An arginine beside a strand of isoleucines and valines gives this site on the bacterial ribonuclease P protein component its character: a positive charge at the edge of a hydrophobic patch. An 86-residue helical minibinder is modelled against it.

Target sequence: MSARQLVPLRGHAATEELVRRGKRWRDPSGRVQVIALPRAESPLLCYIVIVSRAICPRAVGRNRIRRLLRESLRKIANDHPELVAPYSAIALRWLAAAPVRECKRLRLGDVLPAVRAALQKPLSPQ

Starting binder: MKRKLSKEEIKQKIEDFLIYFYIFKEQFDDEDDKADRAYEKLLEEYKAIEKFLILLSENGFGPEEVEKFFRKELKKYYEQLKKLLQ

This is the structural model for those sequences.
């Protein structure tokens, strides 16, 4: 299974399609929500990461979480391409609120396991 | 087939609207408060849209009519967010 090229999701039409047709689920710990479209014939995987003010009120903390989510997805796409192979687009929405100090201390080992677990168990049919 | 939307279907439309804004906001890599202020402004309109969708359903508007209105509102908020982030 060949590695996928990750590209940022852009534009109104792509966003509407992901929201309207995307499947949504959370990892077992409830820390990340995945929203994903089934794969079209394309080597590209469109992605976006979502961190709201409810998760962290300061931009420095939100940007760290965004970076870790992007790094987690890249690592999974490289190391376990079968986990992203079913999808043409993936949004990752972080759900675990924390104080700014804790958000700034997050490391890849705090985020990657949740993203990986979500992609290893992609469904609930409902 | 004109049936009324259930409470769950309306709730799903509202969640879709909220998620749409989250995704759209993130497409503008804004490192200051501009994106957050735009988001808060649109969130107030979101609350009004929730009430309006409930009113449409209570007055017999079917899923197709509600969907058309919802998509119109999404496009409106997309253009507003683009404008604020320029």

All structures and binding changes here are computed predictions, not measurements. Mutations always belong to the binder, and each design is built on and compared with the best so far, called the reference.

Problem: Consider E31H+D36N. In a binder loop, E31 has no lasting partner, while D36 touches target R53 and pairs with R62. Does this raise, lower, or preserve predicted binding?

Solution: It roughly preserves it, and the reference stays. Neither new residue holds the target, suggesting that the D36 salt bridge is dispensable.

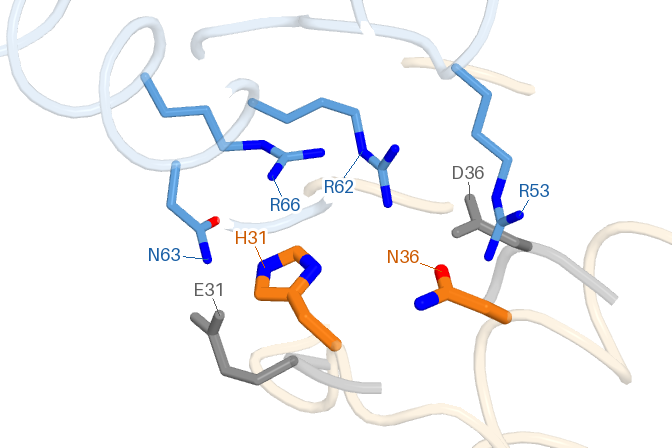
D36N+E31H near target R53, R62, N63 and R66, with old side chains gray, new ones orange and target residues blue. Throughout, dashed lines are the polar contacts of just the one model drawn; the description keeps to bonds found in a majority of the models.

Problem: In E26D+D33Y, first-helix E26 lies against target I48, V49 and I50, hydrogen-bonds to the V51 backbone and pairs with R66. Binder D33 grazes target R53. Is predicted binding up, down, or flat?

Solution: Far down, with no reliable pose. Aspartate keeps the charge but may be too short to reach glutamate's partners, though D33Y could also contribute.

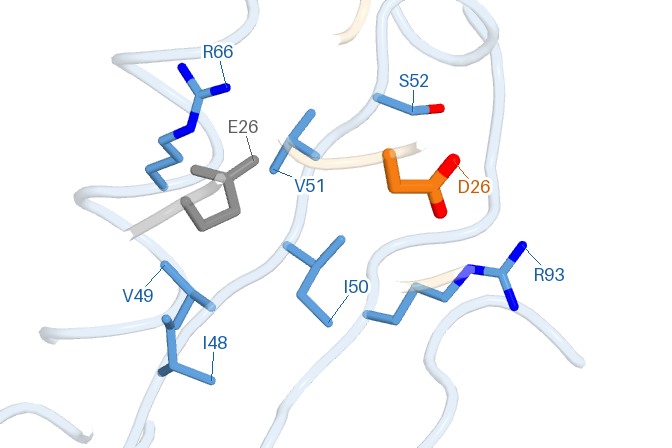
E26D, overlaid on the earlier pose, beside target I48, I50, V51 and R66.

Problem: Can I order K75L+Y78H without expecting to lose binding? In the fourth helix, K75 has no stable contact and Y78 rests against target H12.

Solution: Yes, predicted binding improves, making this the reference. L75 takes over the contact with target H12 as H78 lets go. Leucine plausibly suits that ring better than charged lysine, but neither mutation is tested alone.

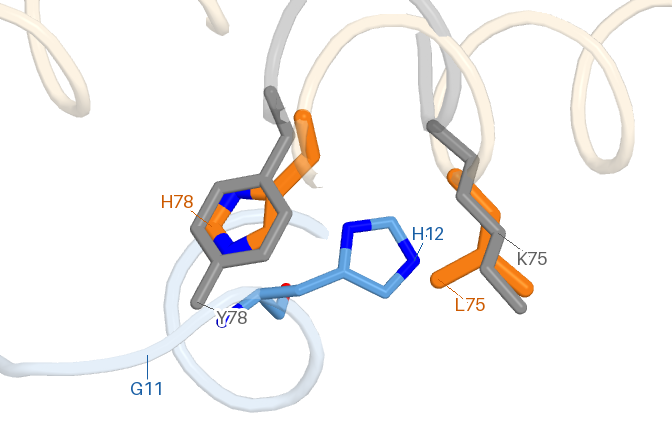
K75L+Y78H near target G11 and H12.

Problem: D30A+Q80L changes two helical residues that do not engage the target. Is it predicted to outperform the reference?

Solution: No, it underperforms. A30 brushes target R66, binder D33 loses its salt bridge to target R62, and binder Q27 switches its backbone hydrogen bond from target G11 to L9. The cost may be indirect.

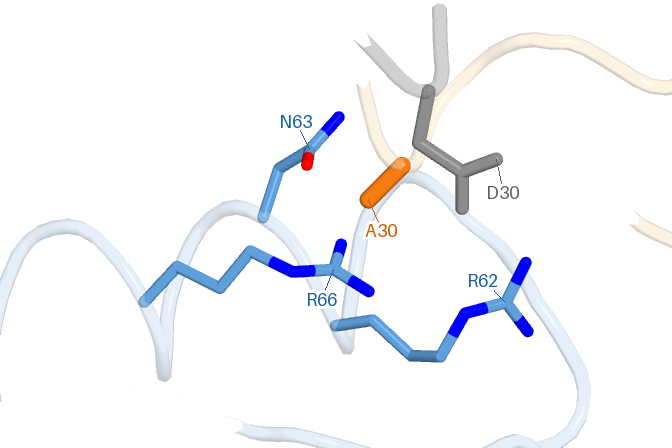
D30A near target R62, N63 and R66.

Problem: Consider E26Q+D33E+E67A+L75F. The original acids pair with target R66, R62 and R20 respectively, and L75 touches target H12. Does this raise, lower, or preserve predicted binding?

Solution: It lowers it sharply, leaving the binder's placement uncertain. Neutral glutamine cannot replace the E26 salt bridge. Together with E26D, this hints that both charge and length matter, although other mutations accompany each.

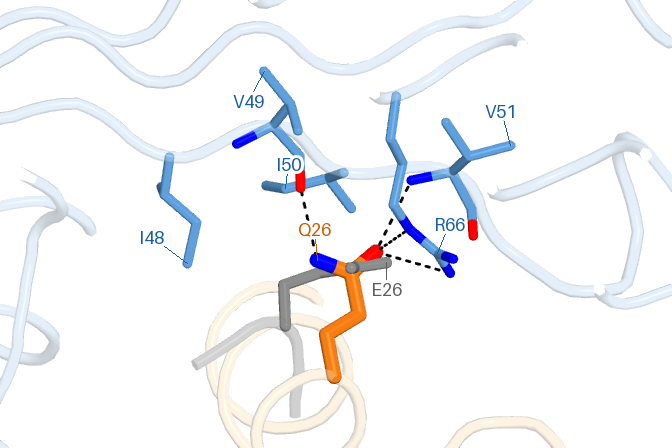
E26Q beside target I48, I50, V51 and R66.

Problem: In Y20Q+Q27E+E67P, Y20 covers target T15, E16 and V19. Binder Q27 touches target R10 and hydrogen-bonds to T15 and the G11 backbone, while binder E67 pairs with target R20. Is predicted binding up, down, or flat?

Solution: Steeply down, and no convincing complex emerges. Possible causes are lost aromatic packing, a glutamate unable to donate glutamine's hydrogen bonds, and a proline disturbing the third helix.

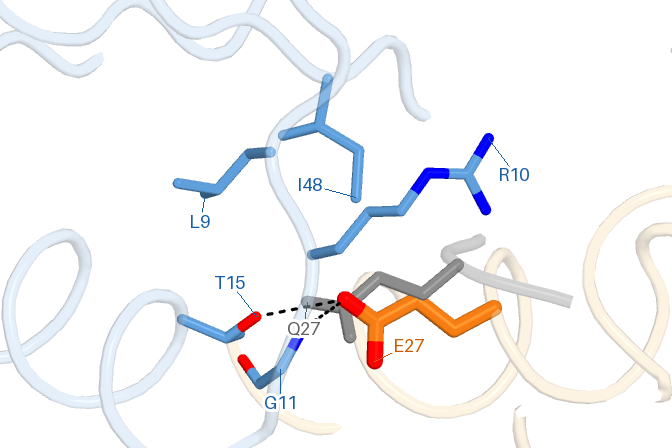
Q27E among target L9, R10, G11 and T15.

Problem: Can I order E31D+H78Y without expecting to lose binding? Neither E31 nor H78 keeps hold of the target.

Solution: No, predicted binding drops greatly, with no dependable pose. The reference's contacts do not explain why.

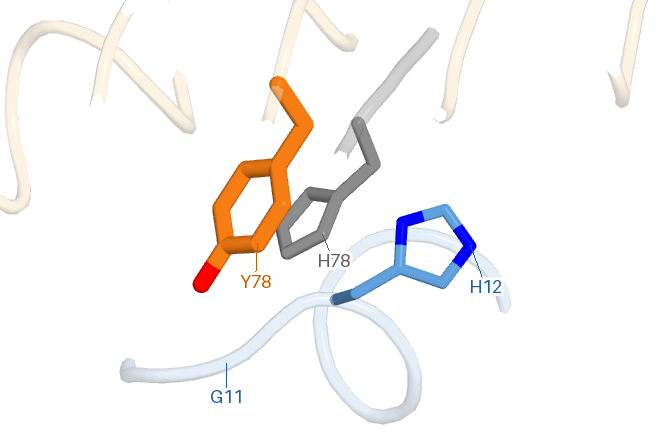
H78Y near target G11 and H12.

Problem: D16S+Y22M+Q27F alters the first helix. D16 touches target V19 and pairs with R24; Y22 meets target I50, S52 and R93; Q27 hydrogen-bonds to target G11 and T15. Is this predicted to outperform the reference?

Solution: No, it falls far short and cannot be placed with confidence. Serine gives up the charge and phenylalanine the hydrogen bonding, so lost polar contacts are a plausible cause.

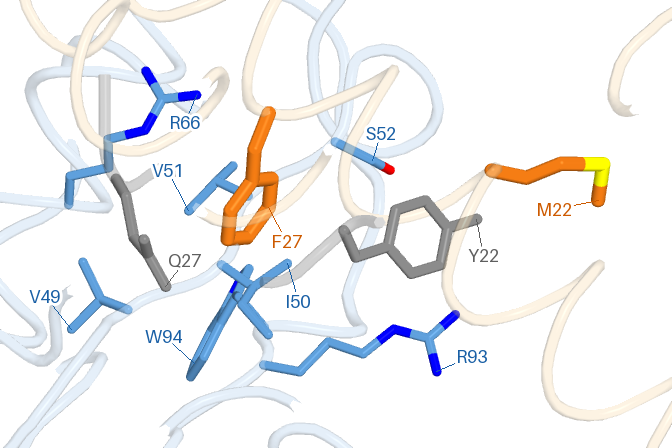
Q27F+Y22M, overlaid on the earlier pose, with target I50, S52, R66 and R93.

Problem: Consider Y46A+L75I+Y77H. Of the original residues, only L75 steadily touches the target, at H12. Does this raise, lower, or preserve predicted binding?

Solution: It lowers it greatly, and the pose is unresolved. Isoleucine's branching may fit poorly, or the tyrosines may support the binder's own fold.

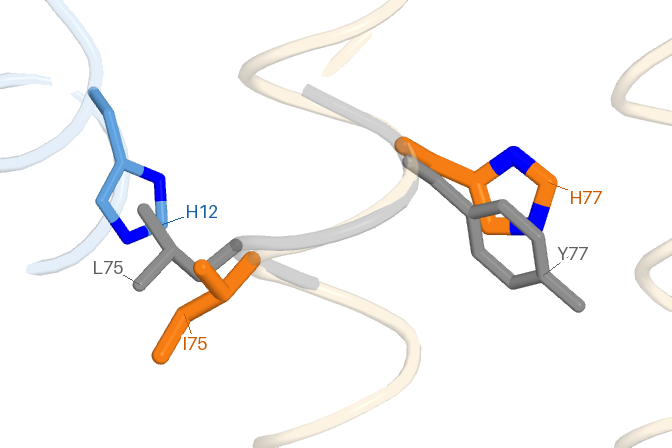
L75I+Y77H, overlaid on the earlier pose, near target H12.

Problem: D16L+Y20I+Y22D+E67Y replaces the acids paired with target R24 and R20, and the tyrosines lying over target V19 and I50. Is predicted binding up, down, or flat?

Solution: Far down, without a trustworthy pose. Losing salt bridges while placing a charge beside hydrophobic target I50 is probably costly.

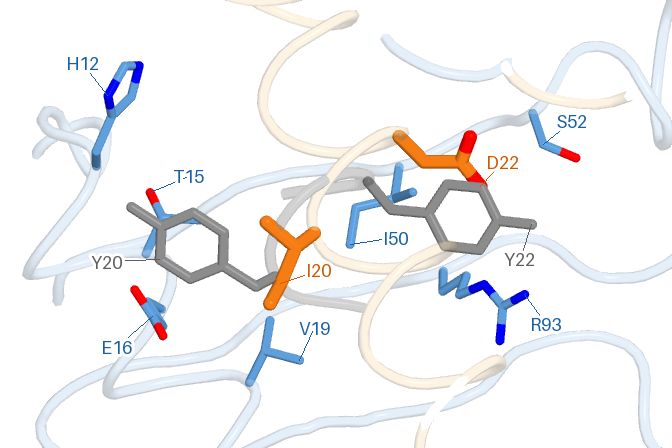
Y22D+Y20I with target T15, V19, I50 and R93.

Problem: Can I order Y20H+D30A+H78Y without expecting to lose binding? Y20 lies against target T15, E16 and V19, while D30 and H78 lack regular partners.

Solution: Yes, binding is predicted to improve, and this becomes the reference. H20 hydrogen-bonds to target E16, while A30 and Y78 stay unengaged. The pose shifts, bringing binder Q27 to the target L9 backbone and binder R71 against target A54. A smaller polar ring may favor this seating. D30A and H78Y both appeared in losing designs, so a group's result need not apply to each member.

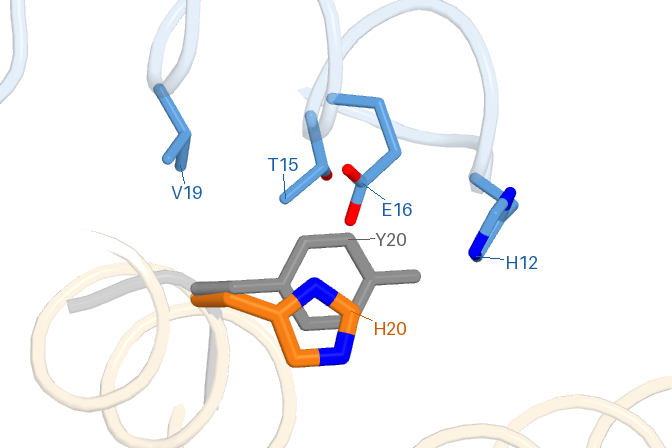
Y20H beside target H12, T15, E16 and V19.

Problem: In E31D+K68E, E31 now forms a salt bridge with target R10, and K68 has no firm contact. Is this predicted to outperform the reference?

Solution: No, it does far worse. D31 hydrogen-bonds to target N63 instead, and E68 finds no partner. Despite gains elsewhere, binder H20 loses its bond to target E16 and binder R71 leaves target A54. The shorter acid may reseat the loop unfavorably, though the charge reversal could also matter.

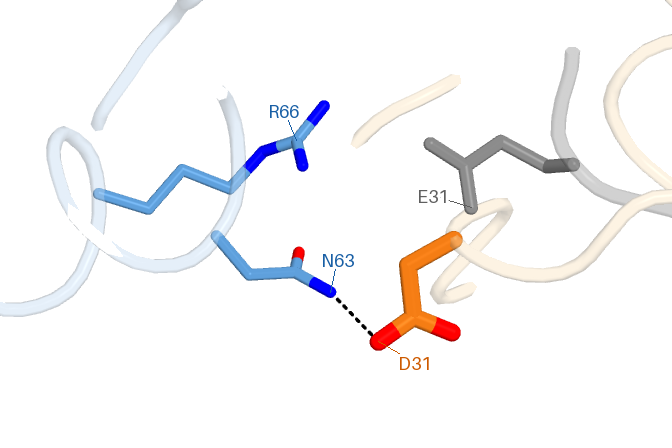
E31D near target N63 and R66, with the old binder overlaid on the new pose.

Problem: Consider E15N+L18F+I19R+E31L. E15 and L18 skim target R24 and R93 respectively, I19 nestles against target V19 and I35, and E31 pairs with target R10. Does this raise, lower, or preserve predicted binding?

Solution: It lowers it severely, with no settled placement. I19R is a likely contributor, putting positive charge into a hydrophobic contact on an arginine-rich surface.

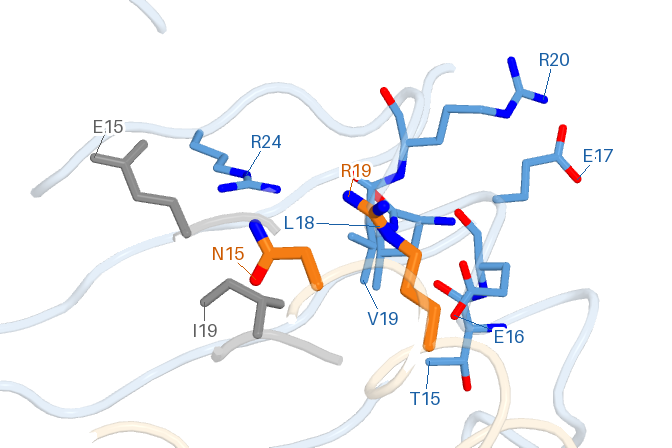
I19R+E15N, overlaid on the earlier pose, near target V19, R20 and R24.

Problem: In I23T+E73D, I23 sits against target T15 and I48, and E73 against target R53. Is predicted binding up, down, or flat?

Solution: Sharply down, and no clear pose remains. Smaller, more polar threonine probably covers the hydrophobic patch poorly, though its effect cannot be separated from that of E73D.

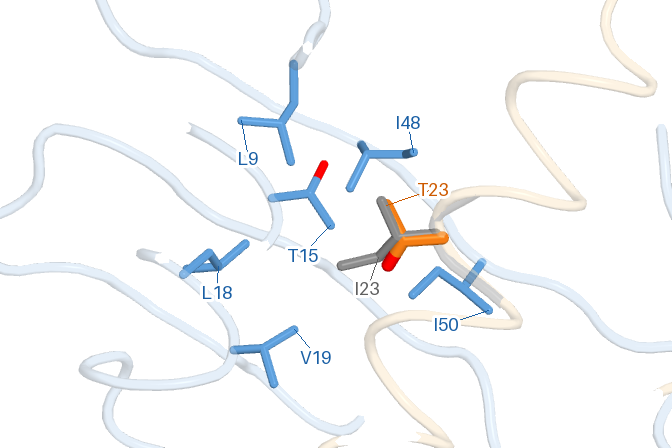
I23T, overlaid on the earlier pose, among target T15, L18, I48 and I50.

Problem: Can I order E31D+Y39E+L55S without expecting to lose binding? E31 pairs with target R10, while second-helix Y39 and L55 make no lasting contact.

Solution: No, predicted binding drops. E39 reaches target R53, but D31 has no partner and binder H20 trades its hydrogen bond to target E16 for packing. Those polar losses may outweigh the gains.

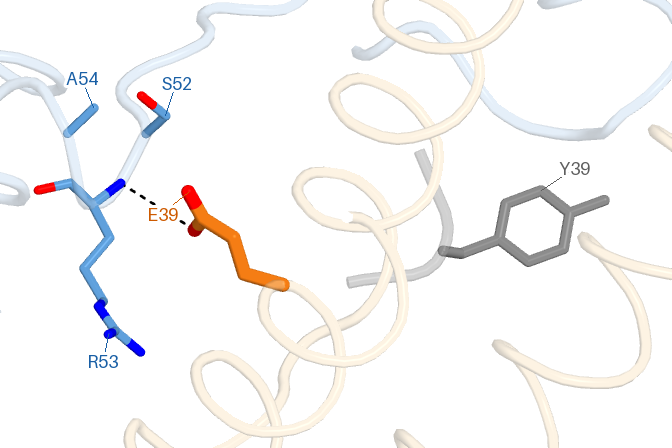
Y39E near target S52, R53 and A54, with the old binder overlaid on the new pose.

Problem: E31D+A35G+Y39E changes the partner of target R10, plus unengaged A35 and Y39. Is it predicted to outperform the reference?

Solution: No, it underperforms. None of the new residues holds the target. The recurring loss of the salt bridge to target R10 suggests that aspartate is too short here.

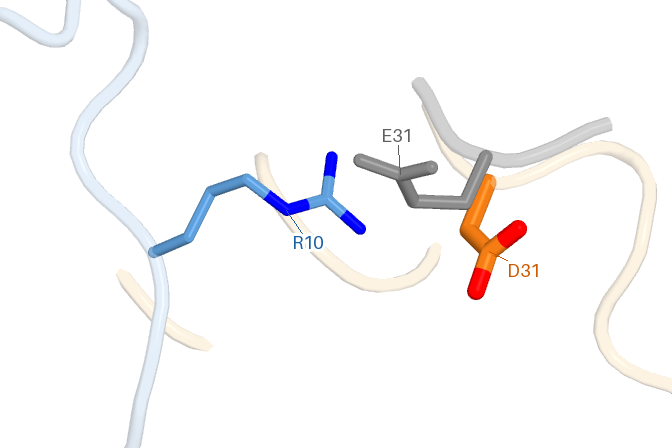
E31D near target R10.

Problem: Consider H20F+E44K. H20 hydrogen-bonds to target E16, and E44 grazes target H12. Does this raise, lower, or preserve predicted binding?

Solution: It lowers it. F20 spreads over target H12, T15, E16 and V19, and K44 also meets target H12. The extra packing may not repay the hydrogen bond that phenylalanine cannot make.

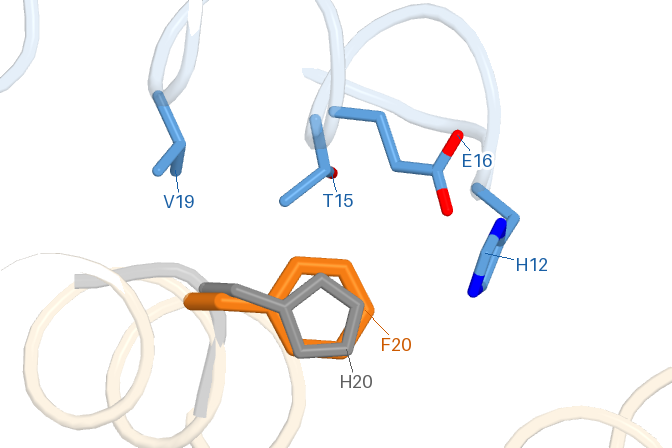
H20F beside target H12, T15, E16 and V19.

Problem: In Y22L+A35G+Y39E+E67D, only Y22 starts with steady contacts, against target I50 and S52. Is predicted binding up, down, or flat?

Solution: Up, giving a new reference. L22 lies against target I50 and R93, the other new residues stay unengaged, and binder E26 loses packing against target R66 but keeps the salt bridge. Leucine may suit the isoleucine and the arginine's hydrocarbon stem, although no design isolates it.

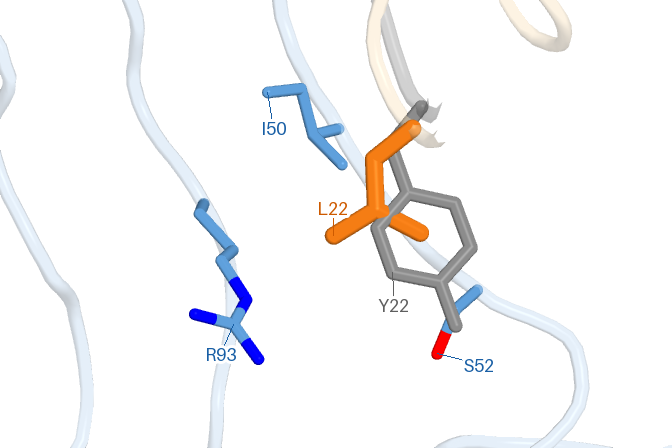
Y22L beside target I50, S52 and R93.

Problem: Can I order D32T+Q86A without expecting to lose binding? Neither loop residue D32 nor terminal Q86 has a regular target partner.

Solution: No, predicted binding falls. The replacements also stay clear. Binder I19 gains contact with target R93, while binder E73 loses its hydrogen bond to the target A54 backbone, suggesting an indirect cost.

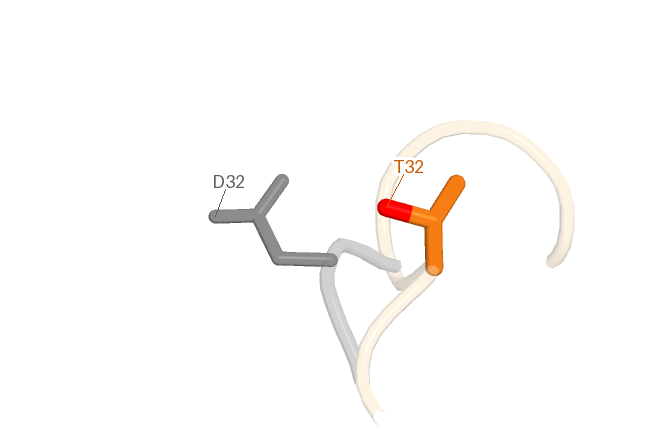
D32T, with no target residue close enough to draw.

The best design overall comes from Y22L+A35G+Y39E+E67D. Relative to the start it carries Y20H+Y22L+D30A+A35G+Y39E+E67D+K75L, with position 78 back to tyrosine. Its predicted binding is far better, and its interface is modelled with confidence.

Final binder: MKRKLSKEEIKQKIEDFLIHFLIFKEQFDAEDDKGDRAEEKLLEEYKAIEKFLILLSENGFGPEEVDKFFRKELLKYYEQLKKLLQ

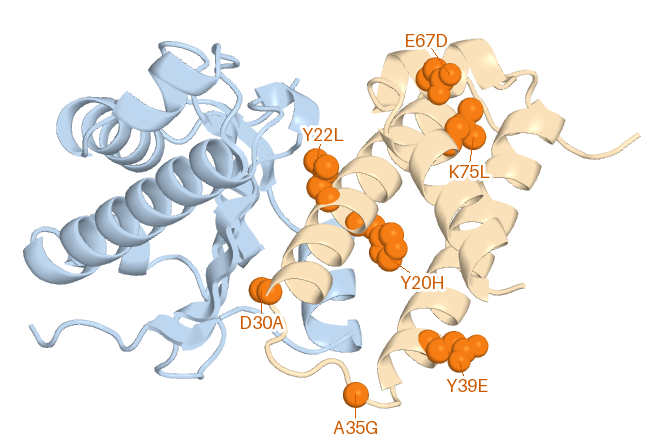
The final complex, with the target pale blue, the binder pale orange and side chains that differ from the start as orange spheres.

The predictions favor a binder whose first helix carries the interface, with aliphatic side chains at its center: I19 against target V19 and I35, L22 against target I50 and R93, and I23 against target T15 and I48.

Around that center, they favor well-matched polar groups. Binder D16 supplies an acid for target R24, and H20 a hydrogen bond to target E16. Binder E26 has the charge and reach for target R66 and the V51 backbone, while Q27 offers an amide to target T15 and the L9 backbone. Binder R71 and E73 add support at target A54.

The predictions disfavor designs that shorten or neutralize binder E26, replace Q27, shorten E31, put charge at position 19 or 22, or make position 23 polar. Each warning is an inference from mutations made in groups, but together they favor keeping the center hydrophobic and its polar partners within reach.